# Side-chain swaps in a nanobody against a bacterial metal-sulfur cluster assembly factor

The starting design was a nanobody that lay against a bacterial metal-sulfur cluster assembly factor through all three CDR loops. All structures and binding effects described here were computed, not measured.

Target sequence: MVDKEKVITALRDVYDPEIGVNVVDLGLIKELKIDNDNVTVDMVLTIPGCPLREYMISQVRETVESVEGVKSVTVNLLDDVWSW

Starting nanobody: QVQLVESGGGLVQAGGSLRLACIASGRTGSITPMAWFRQAPGKEREFVAAIFWREGVTYYGESVKGRFTISRDNAKNTVYLQMNRLKPEDTAVYFCAAKEVILTGDGVLLISIFWGQGTQVTVSS

Predicted complex (target, then binder):
Amino acid sequence: MVDKEKVITALRDVYDPEIGVNVVDLGLIKELKIDNDNVTVDMVLTIPGCPLREYMISQVRETVESVEGVKSVTVNLLDDVWSW
Amino acid sequence: QVQLVESGGGLVQAGGSLRLACIASGRTGSITPMAWFRQAPGKEREFVAAIFWREGVTYYGESVKGRFTISRDNAKNTVYLQMNRLKPEDTAVYFCAAKEVILTGDGVLLISIFWGQGTQVTVSS
Repeated sequence: MVDKEKVITALRDVYDPEIGVNVVDLGLIKELKIDNDNVTVDMVLTIPGCPLREYMISQVRETVESVEGVKSVTVNLLDDVWSW
Repeated sequence: QVQLVESGGGLVQAGGSLRLACIASGRTGSITPMAWFRQAPGKEREFVAAIFWREGVTYYGESVKGRFTISRDNAKNTVYLQMNRLKPEDTAVYFCAAKEVILTGDGVLLISIFWGQGTQVTVSS
């Protein structure tokens, strides 16, 4: 079973390179869905059209893939604008 | 449950300084960031400054950048806002805020924001 708390803890090691704060504490991670061994992450970016978009998606995917029991990861980038 | 208590507000002449404090109590080990917001009469609440515990990073709203400094006293669960070169436009109720990320049973991440009751800052011309 994939542990949601372990996934969130792992994501705290993924940093926004422009701000220097982890994606969880910034509020970039909006939803975490776990279906057996399949994890879906809904997230936003700090800047619409960010040139590091693919980098951020890949860092999130790779980090969640490294969590025990995870077999597949889907990262959905939402259109919502990040704010405080 | 987190409780936030602000202090340090008051009346000051333009160009002066004030230092606000926010003391967090309760289950404070998981809160980050802590922030200051302000609200002038008839206006929406405006972001002022934030500090992130884990990274030590600080952020400021454009209208206060260079004049205000947010800091933390790790030993006391207290966040400070040093406000210099105050302008009449800074007149507002200042609120301390703290965020907590809660993972629900549904898998939704809720960002809970806790607010203090506010402290009045009045800058006379």

Residues are numbered sequentially along each chain, not by an antibody scheme. CDR1 met the target's Asp25 and terminal Trp84, while CDR2 covered the region around Ile19, Val21 and Leu26. CDR3 reached the helix bearing Lys4, Glu5 and Ile8 and ran alongside the strand from Lys30 to Leu32. Each design was built on the best so far, called the reference, and compared with it.

## V57A/K99R

V57A/K99R left predicted binding about level, and the reference stayed. The binder's Val57 had rested on the target's Val21, and Lys99 on Trp84. The new design could not be placed reliably, so the tie said little about either position.

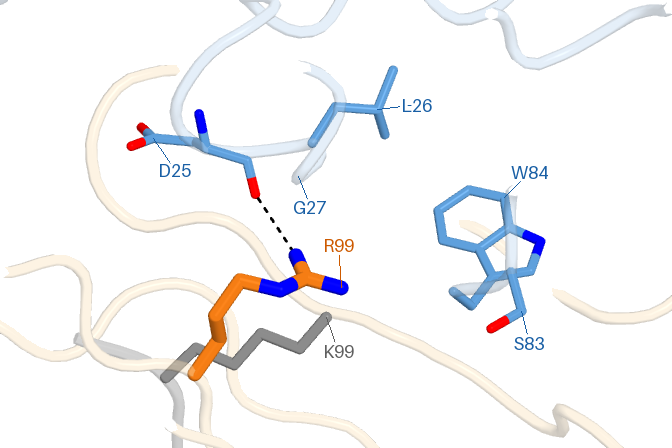
K99R near the target's Asp25 and Trp84, with the old side chain gray, the new one orange and target residues blue. Throughout, dashed lines are the polar contacts of just the one model drawn; only those that persist from model to model count as bonds in the text.

## F52W/G105D/V108K

F52W/G105D/V108K brought a predicted gain and became the reference. In CDR2, Trp52 kept phenylalanine's contacts with the target's Val21, Leu26 and Trp84, reached Ile19, and hydrogen-bonded to the Asp25 backbone, which a phenyl ring cannot do. In CDR3, Lys108 added a salt bridge to Glu31, which valine had only leaned against, and Asp105 preserved glycine's backbone hydrogen bond to Lys4. The added contacts plausibly helped, but no swap was tested alone.

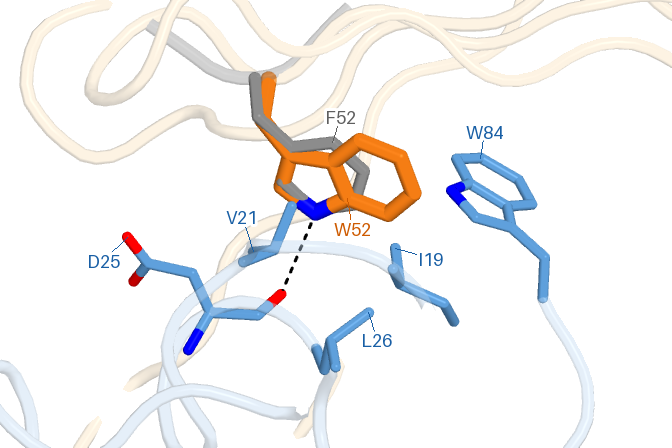
F52W among the target's Ile19, Val21, Asp25, Leu26 and Trp84.

## I111A

Predicted binding hardly moved with I111A, which was not kept. The CDR3 isoleucine had only grazed the target's Gly27 and Lys30, and alanine made no lasting contact, suggesting that this side chain contributed little.

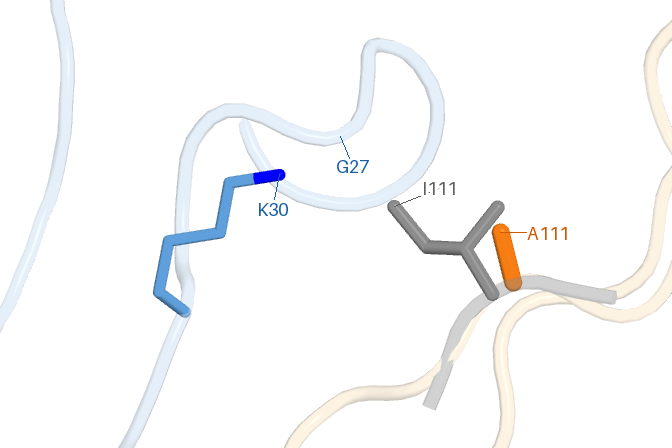
I111A beside the target's Gly27 and Lys30.

## A35D/D106K/I111V

A large predicted loss followed A35D/D106K/I111V, and the design was dropped without a dependable model of the complex. The binder's Ala35 had sat against the target's Trp84, whereas Asp106 and Ile111 had made only glancing contacts. Burying a carboxylate against the indole may have been costly, though the other swaps could have contributed.

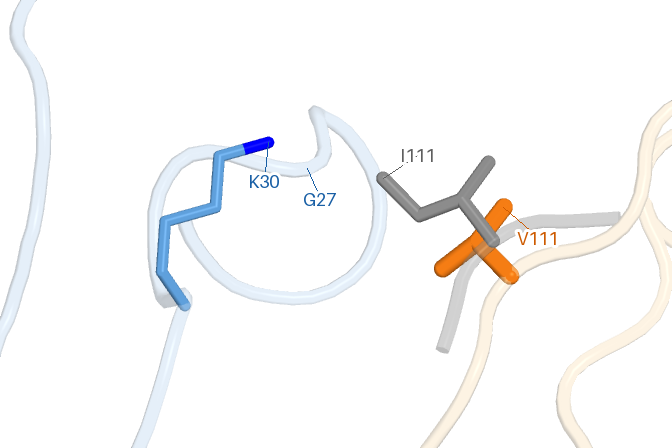
I111V near the target's Gly27 and Lys30, laid onto the earlier design's pose.

## L103K

L103K alone caused a large predicted loss and was discarded. Leu103 of CDR3 had nestled against the target's Lys4, Glu5 and Ile8, and the lysine design found no reliable placement. A charged tip probably suited neither the nonpolar Ile8 nor the like-charged Lys4.

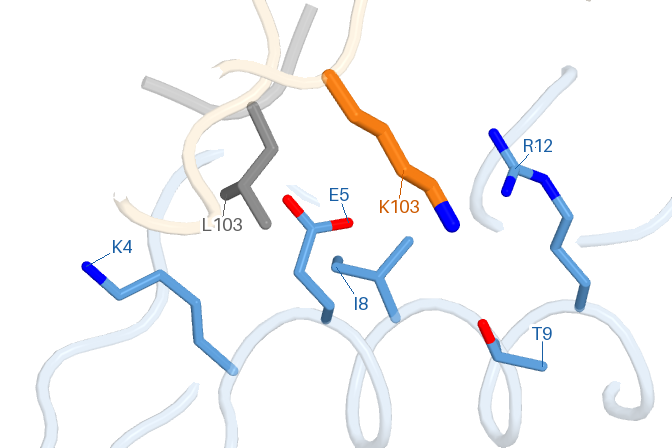
L103K near the target's Lys4, Glu5 and Ile8, laid onto the earlier design's pose.

## V101I

V101I gave a predicted gain and was carried forward. Valine at this CDR3 position had just brushed the target's Val24, while isoleucine settled against Asp25. The extra carbon apparently filled a small gap.

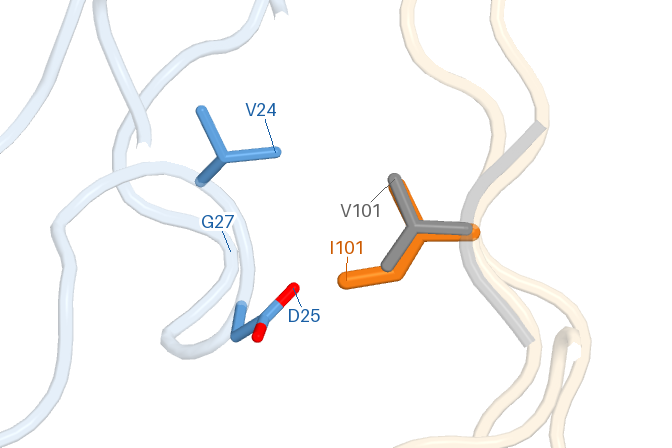
V101I beside the target's Val24, Asp25 and Gly27.

## I101H/T104D/K108F

For I101H/T104D/K108F the predicted loss was large, and the reference stood. The binder's His101 still met the target's Asp25 and added Gly27, and Asp104 made a backbone hydrogen bond to Lys4, which threonine had only skimmed. Phe108 stayed against Glu31 but could not form the salt bridge. That missing charge pair was one possible cause, although the swaps were not separated.

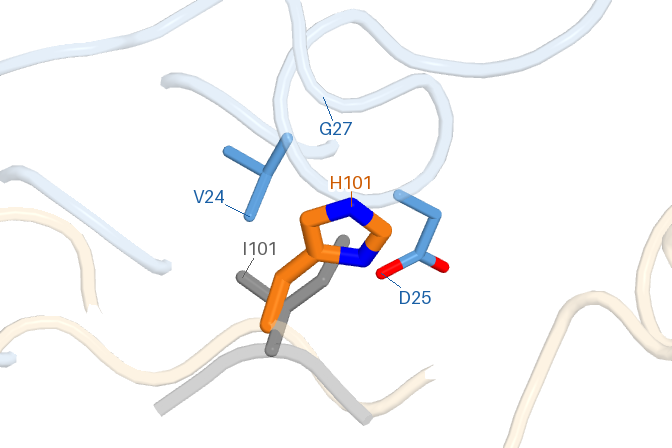
I101H beside the target's Val24, Asp25 and Gly27.

## I101K

I101K produced a large predicted loss and was set aside. Isoleucine had fitted against the target's Asp25, and with lysine the binder's position became uncertain. Despite the nearby acid, the site seemed to favor compact nonpolar packing over a flexible positive charge.

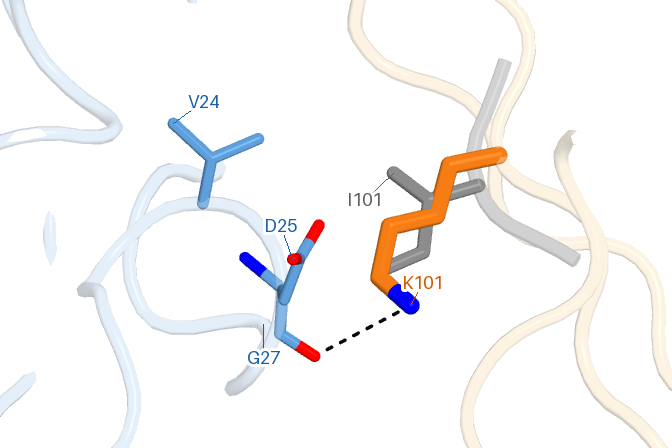
I101K near the target's Val24, Asp25 and Gly27.

## P33S

P33S yielded a large predicted gain and became the reference. Proline in CDR1 had simply lain against the target's Trp84. Serine kept that contact and added a hydrogen bond, and the binder's Ile113 now met Trp84 too. A small polar residue appeared to let the tryptophan seat more fully.

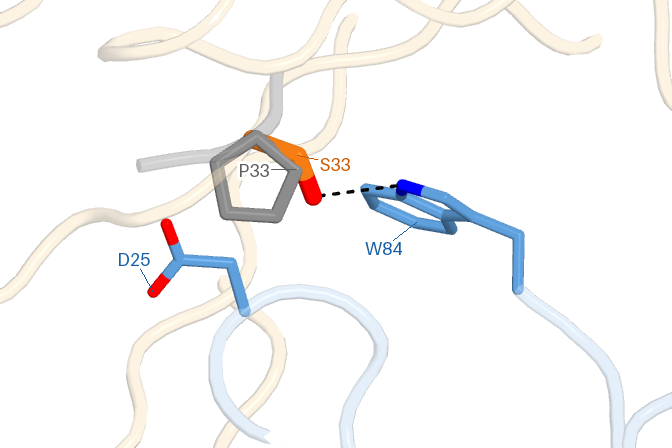
P33S with the target's Asp25 and Trp84.

## I102V

No clear change was predicted for I102V, and it was not adopted. Neither side chain at this CDR3 position touched the target consistently, which fitted the neutral result.

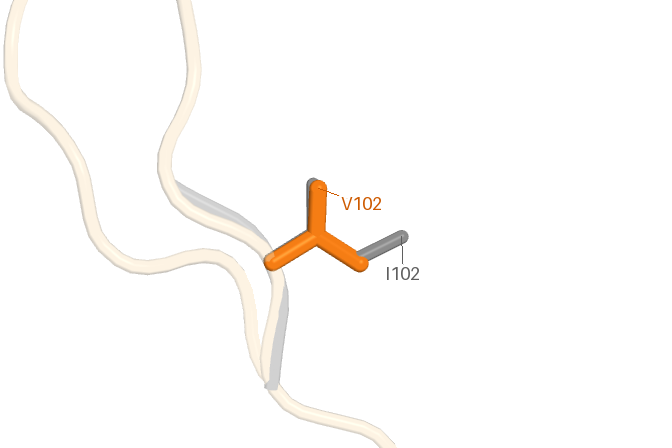
I102V, with no target residue close enough to be drawn.

## R54S/E55R/I111L

R54S/E55R/I111L led to a predicted loss and was rejected. Arg54 of CDR2, by then salt-bridged to the target's Asp25, gave way to a serine that made only faint contacts. Arg55 removed glutamate's like-charge clash with Asp25, but traded its Val21 contact and Asn22 hydrogen bond for contact with Tyr15. Leu111 remained as peripheral as isoleucine. The lost polar bonds probably outweighed the relieved repulsion.

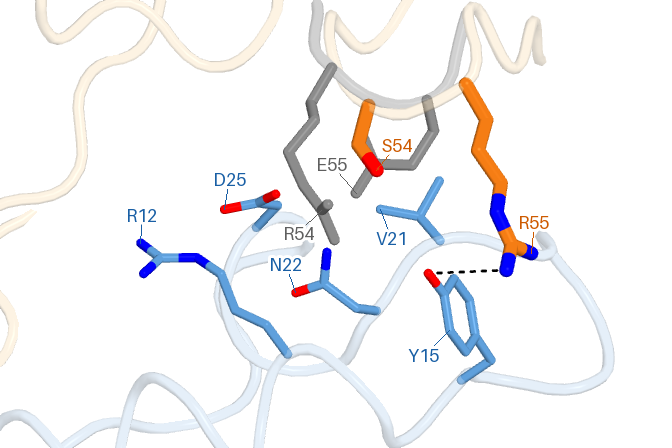
R54S and E55R near the target's Tyr15, Val21, Asn22 and Asp25.

## K99F/L109M

With K99F/L109M came a large predicted loss, and neither swap was kept. In CDR3, Lys99 had flanked the target's Trp84, while Leu109 had covered Ile8, Ile29 and Lys30 and shared a backbone hydrogen bond with Lys30. A rigid ring or a longer, unbranched chain might have disturbed these fits, but the model was too uncertain to tell.

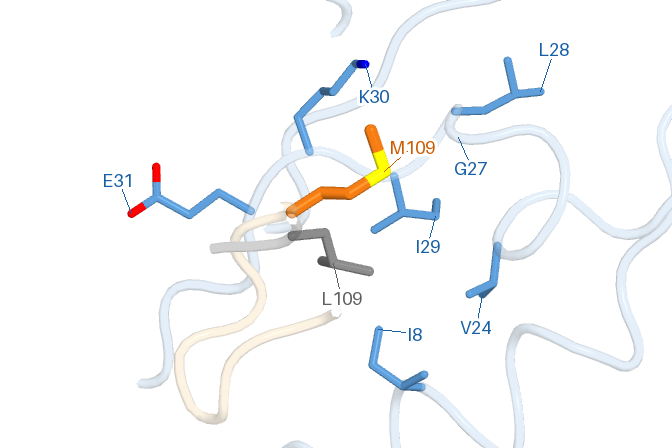
L109M near the target's Ile8, Ile29 and Lys30, laid onto the earlier design's pose.

## L103M/G107A

L103M/G107A was predicted to bind about as well as the reference, which was retained. The binder's Met103 reproduced leucine's contacts with the target's Lys4, Glu5 and Ile8, consistent with a preference for nonpolar side chains there. Ala107 kept the backbone pairing with Leu32 and added contact with Lys4 and Leu32, while the binder's Asp105 lost its hydrogen bond to Lys4. These changes may have offset each other.

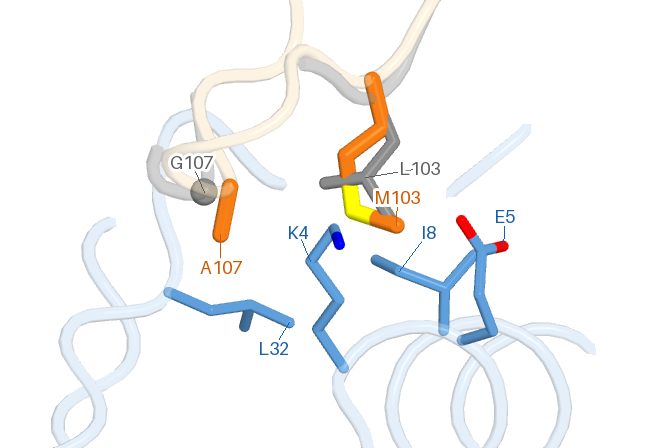
L103M and G107A with the target's Lys4, Glu5, Ile8 and Leu32.

## M34D/K108N

M34D/K108N incurred a predicted loss and went no further. The binder's residue 34 only brushed the target's Trp84 before and after, while Asn108 gave up the Glu31 salt bridge. New bonds from the binder's Arg54 to Asp13 and from Lys99 to the Trp84 backbone did not compensate. The result again suggested a role for Lys108, although residue 34 usually points into a nanobody's core, where aspartate could also be harmful.

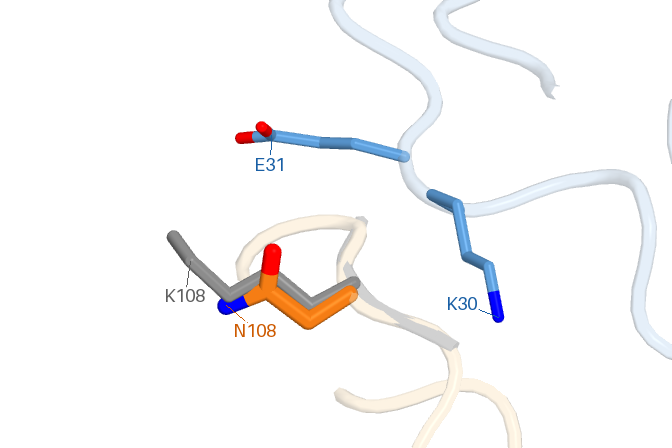
K108N beside the target's Lys30 and Glu31.

## W53L/T104L

W53L/T104L registered a predicted gain and became the reference. Residue 53 of CDR2 had no stable target contact in either form, and Leu104 of CDR3, like threonine, only grazed the target's Lys4. The binder's Glu55 lost its contact with Val21. The contacts did not explain the gain.

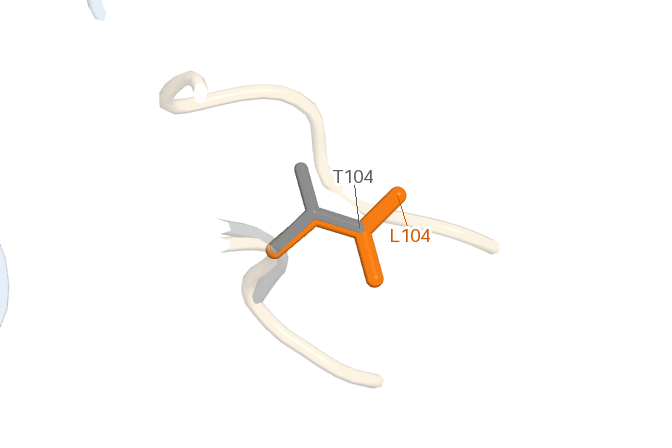
T104L, with no target residue close enough to be drawn.

## S33T

S33T resulted in a large predicted loss, so serine stayed. Threonine lost both the hydrogen bond and the packing with the target's Trp84 and only skimmed Asp25. The binder's Ile113 also left Trp84, and Glu55 shifted from Asp25 toward Tyr15, Val21 and Asn22. Because threonine also has a hydroxyl, its branching methyl group likely crowded the site.

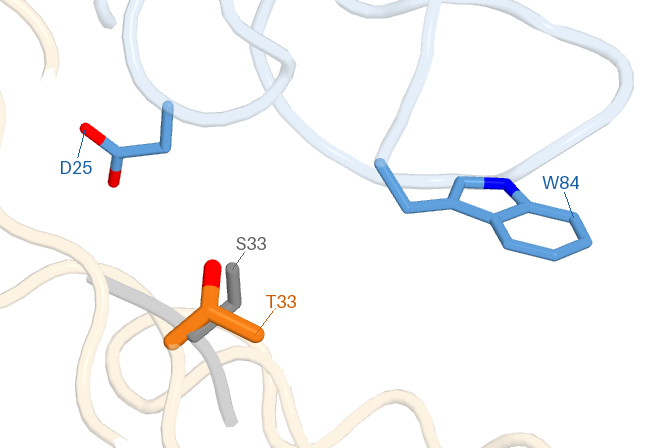
S33T near the target's Asp25 and Trp84.

## S33D/V57K

The outcome of S33D/V57K was a predicted loss, leaving the reference unchanged. The binder's Asp33 kept serine's hydrogen bond and packing with the target's Trp84. Lys57 held Val21 but exchanged Ile19 for Gly20, and the binder's Glu55 lost contact with Asp25. Either new charge could have been unfavorable in these largely nonpolar surroundings.

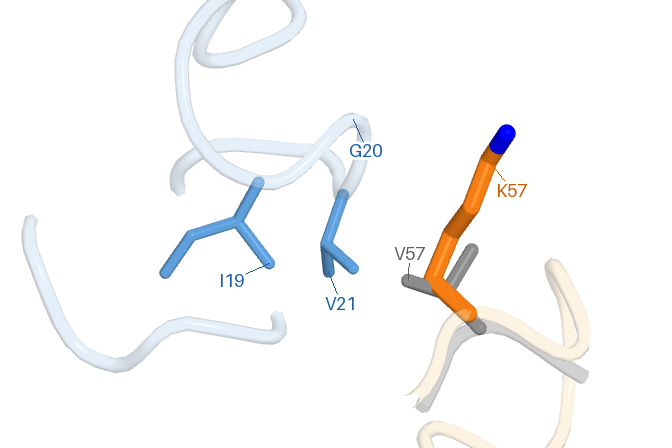
V57K beside the target's Ile19, Gly20 and Val21.

## The final design

The best design carried P33S, F52W, W53L, V101I, T104L, G105D and V108K. It showed a large predicted gain over the start, and its interface was modelled with confidence.

Final nanobody: QVQLVESGGGLVQAGGSLRLACIASGRTGSITSMAWFRQAPGKEREFVAAIWLREGVTYYGESVKGRFTISRDNAKNTVYLQMNRLKPEDTAVYFCAAKEIILLDDGKLLISIFWGQGTQVTVSS

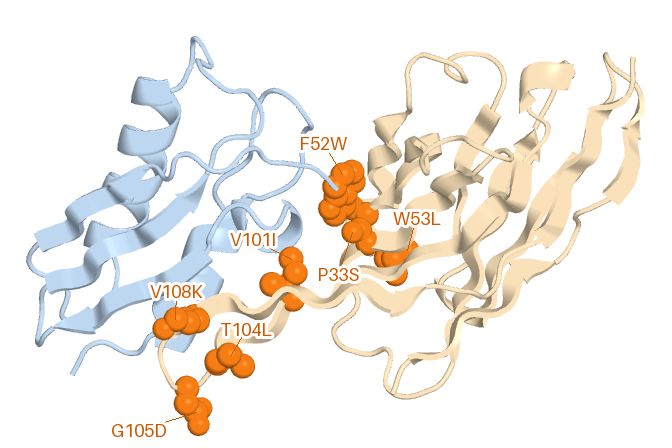
The final complex, with the target pale blue, the binder pale orange and side chains that differ from the start as orange spheres.

## What the target wants

The predictions favored enclosing the target's Trp84 with binder residues including Ser33, Ala35, Phe37, Trp52, Lys99 and Ile113. Position 33 did best with a small, unbranched hydrogen-bonding side chain. Around the target's Ile19, Val21 and Asp25, the best design used Trp52 for broad packing and a backbone hydrogen bond, nonpolar Val57 and Ile101, and Arg54 for a salt bridge.

Along CDR3, the predictions favored leucine or methionine at 103, Leu109 against the target's Ile8 and Ile29, backbone pairing through 107 and 109, and a positive charge at 108 facing Glu31. Positions 102 and 111 tolerated smaller side chains. The clearest swaps to avoid were lysine at 101 or 103 and threonine at 33. Adding charge at 35 or 57 and removing it at 54 or 108 also accompanied predicted losses, though only in combination with other swaps.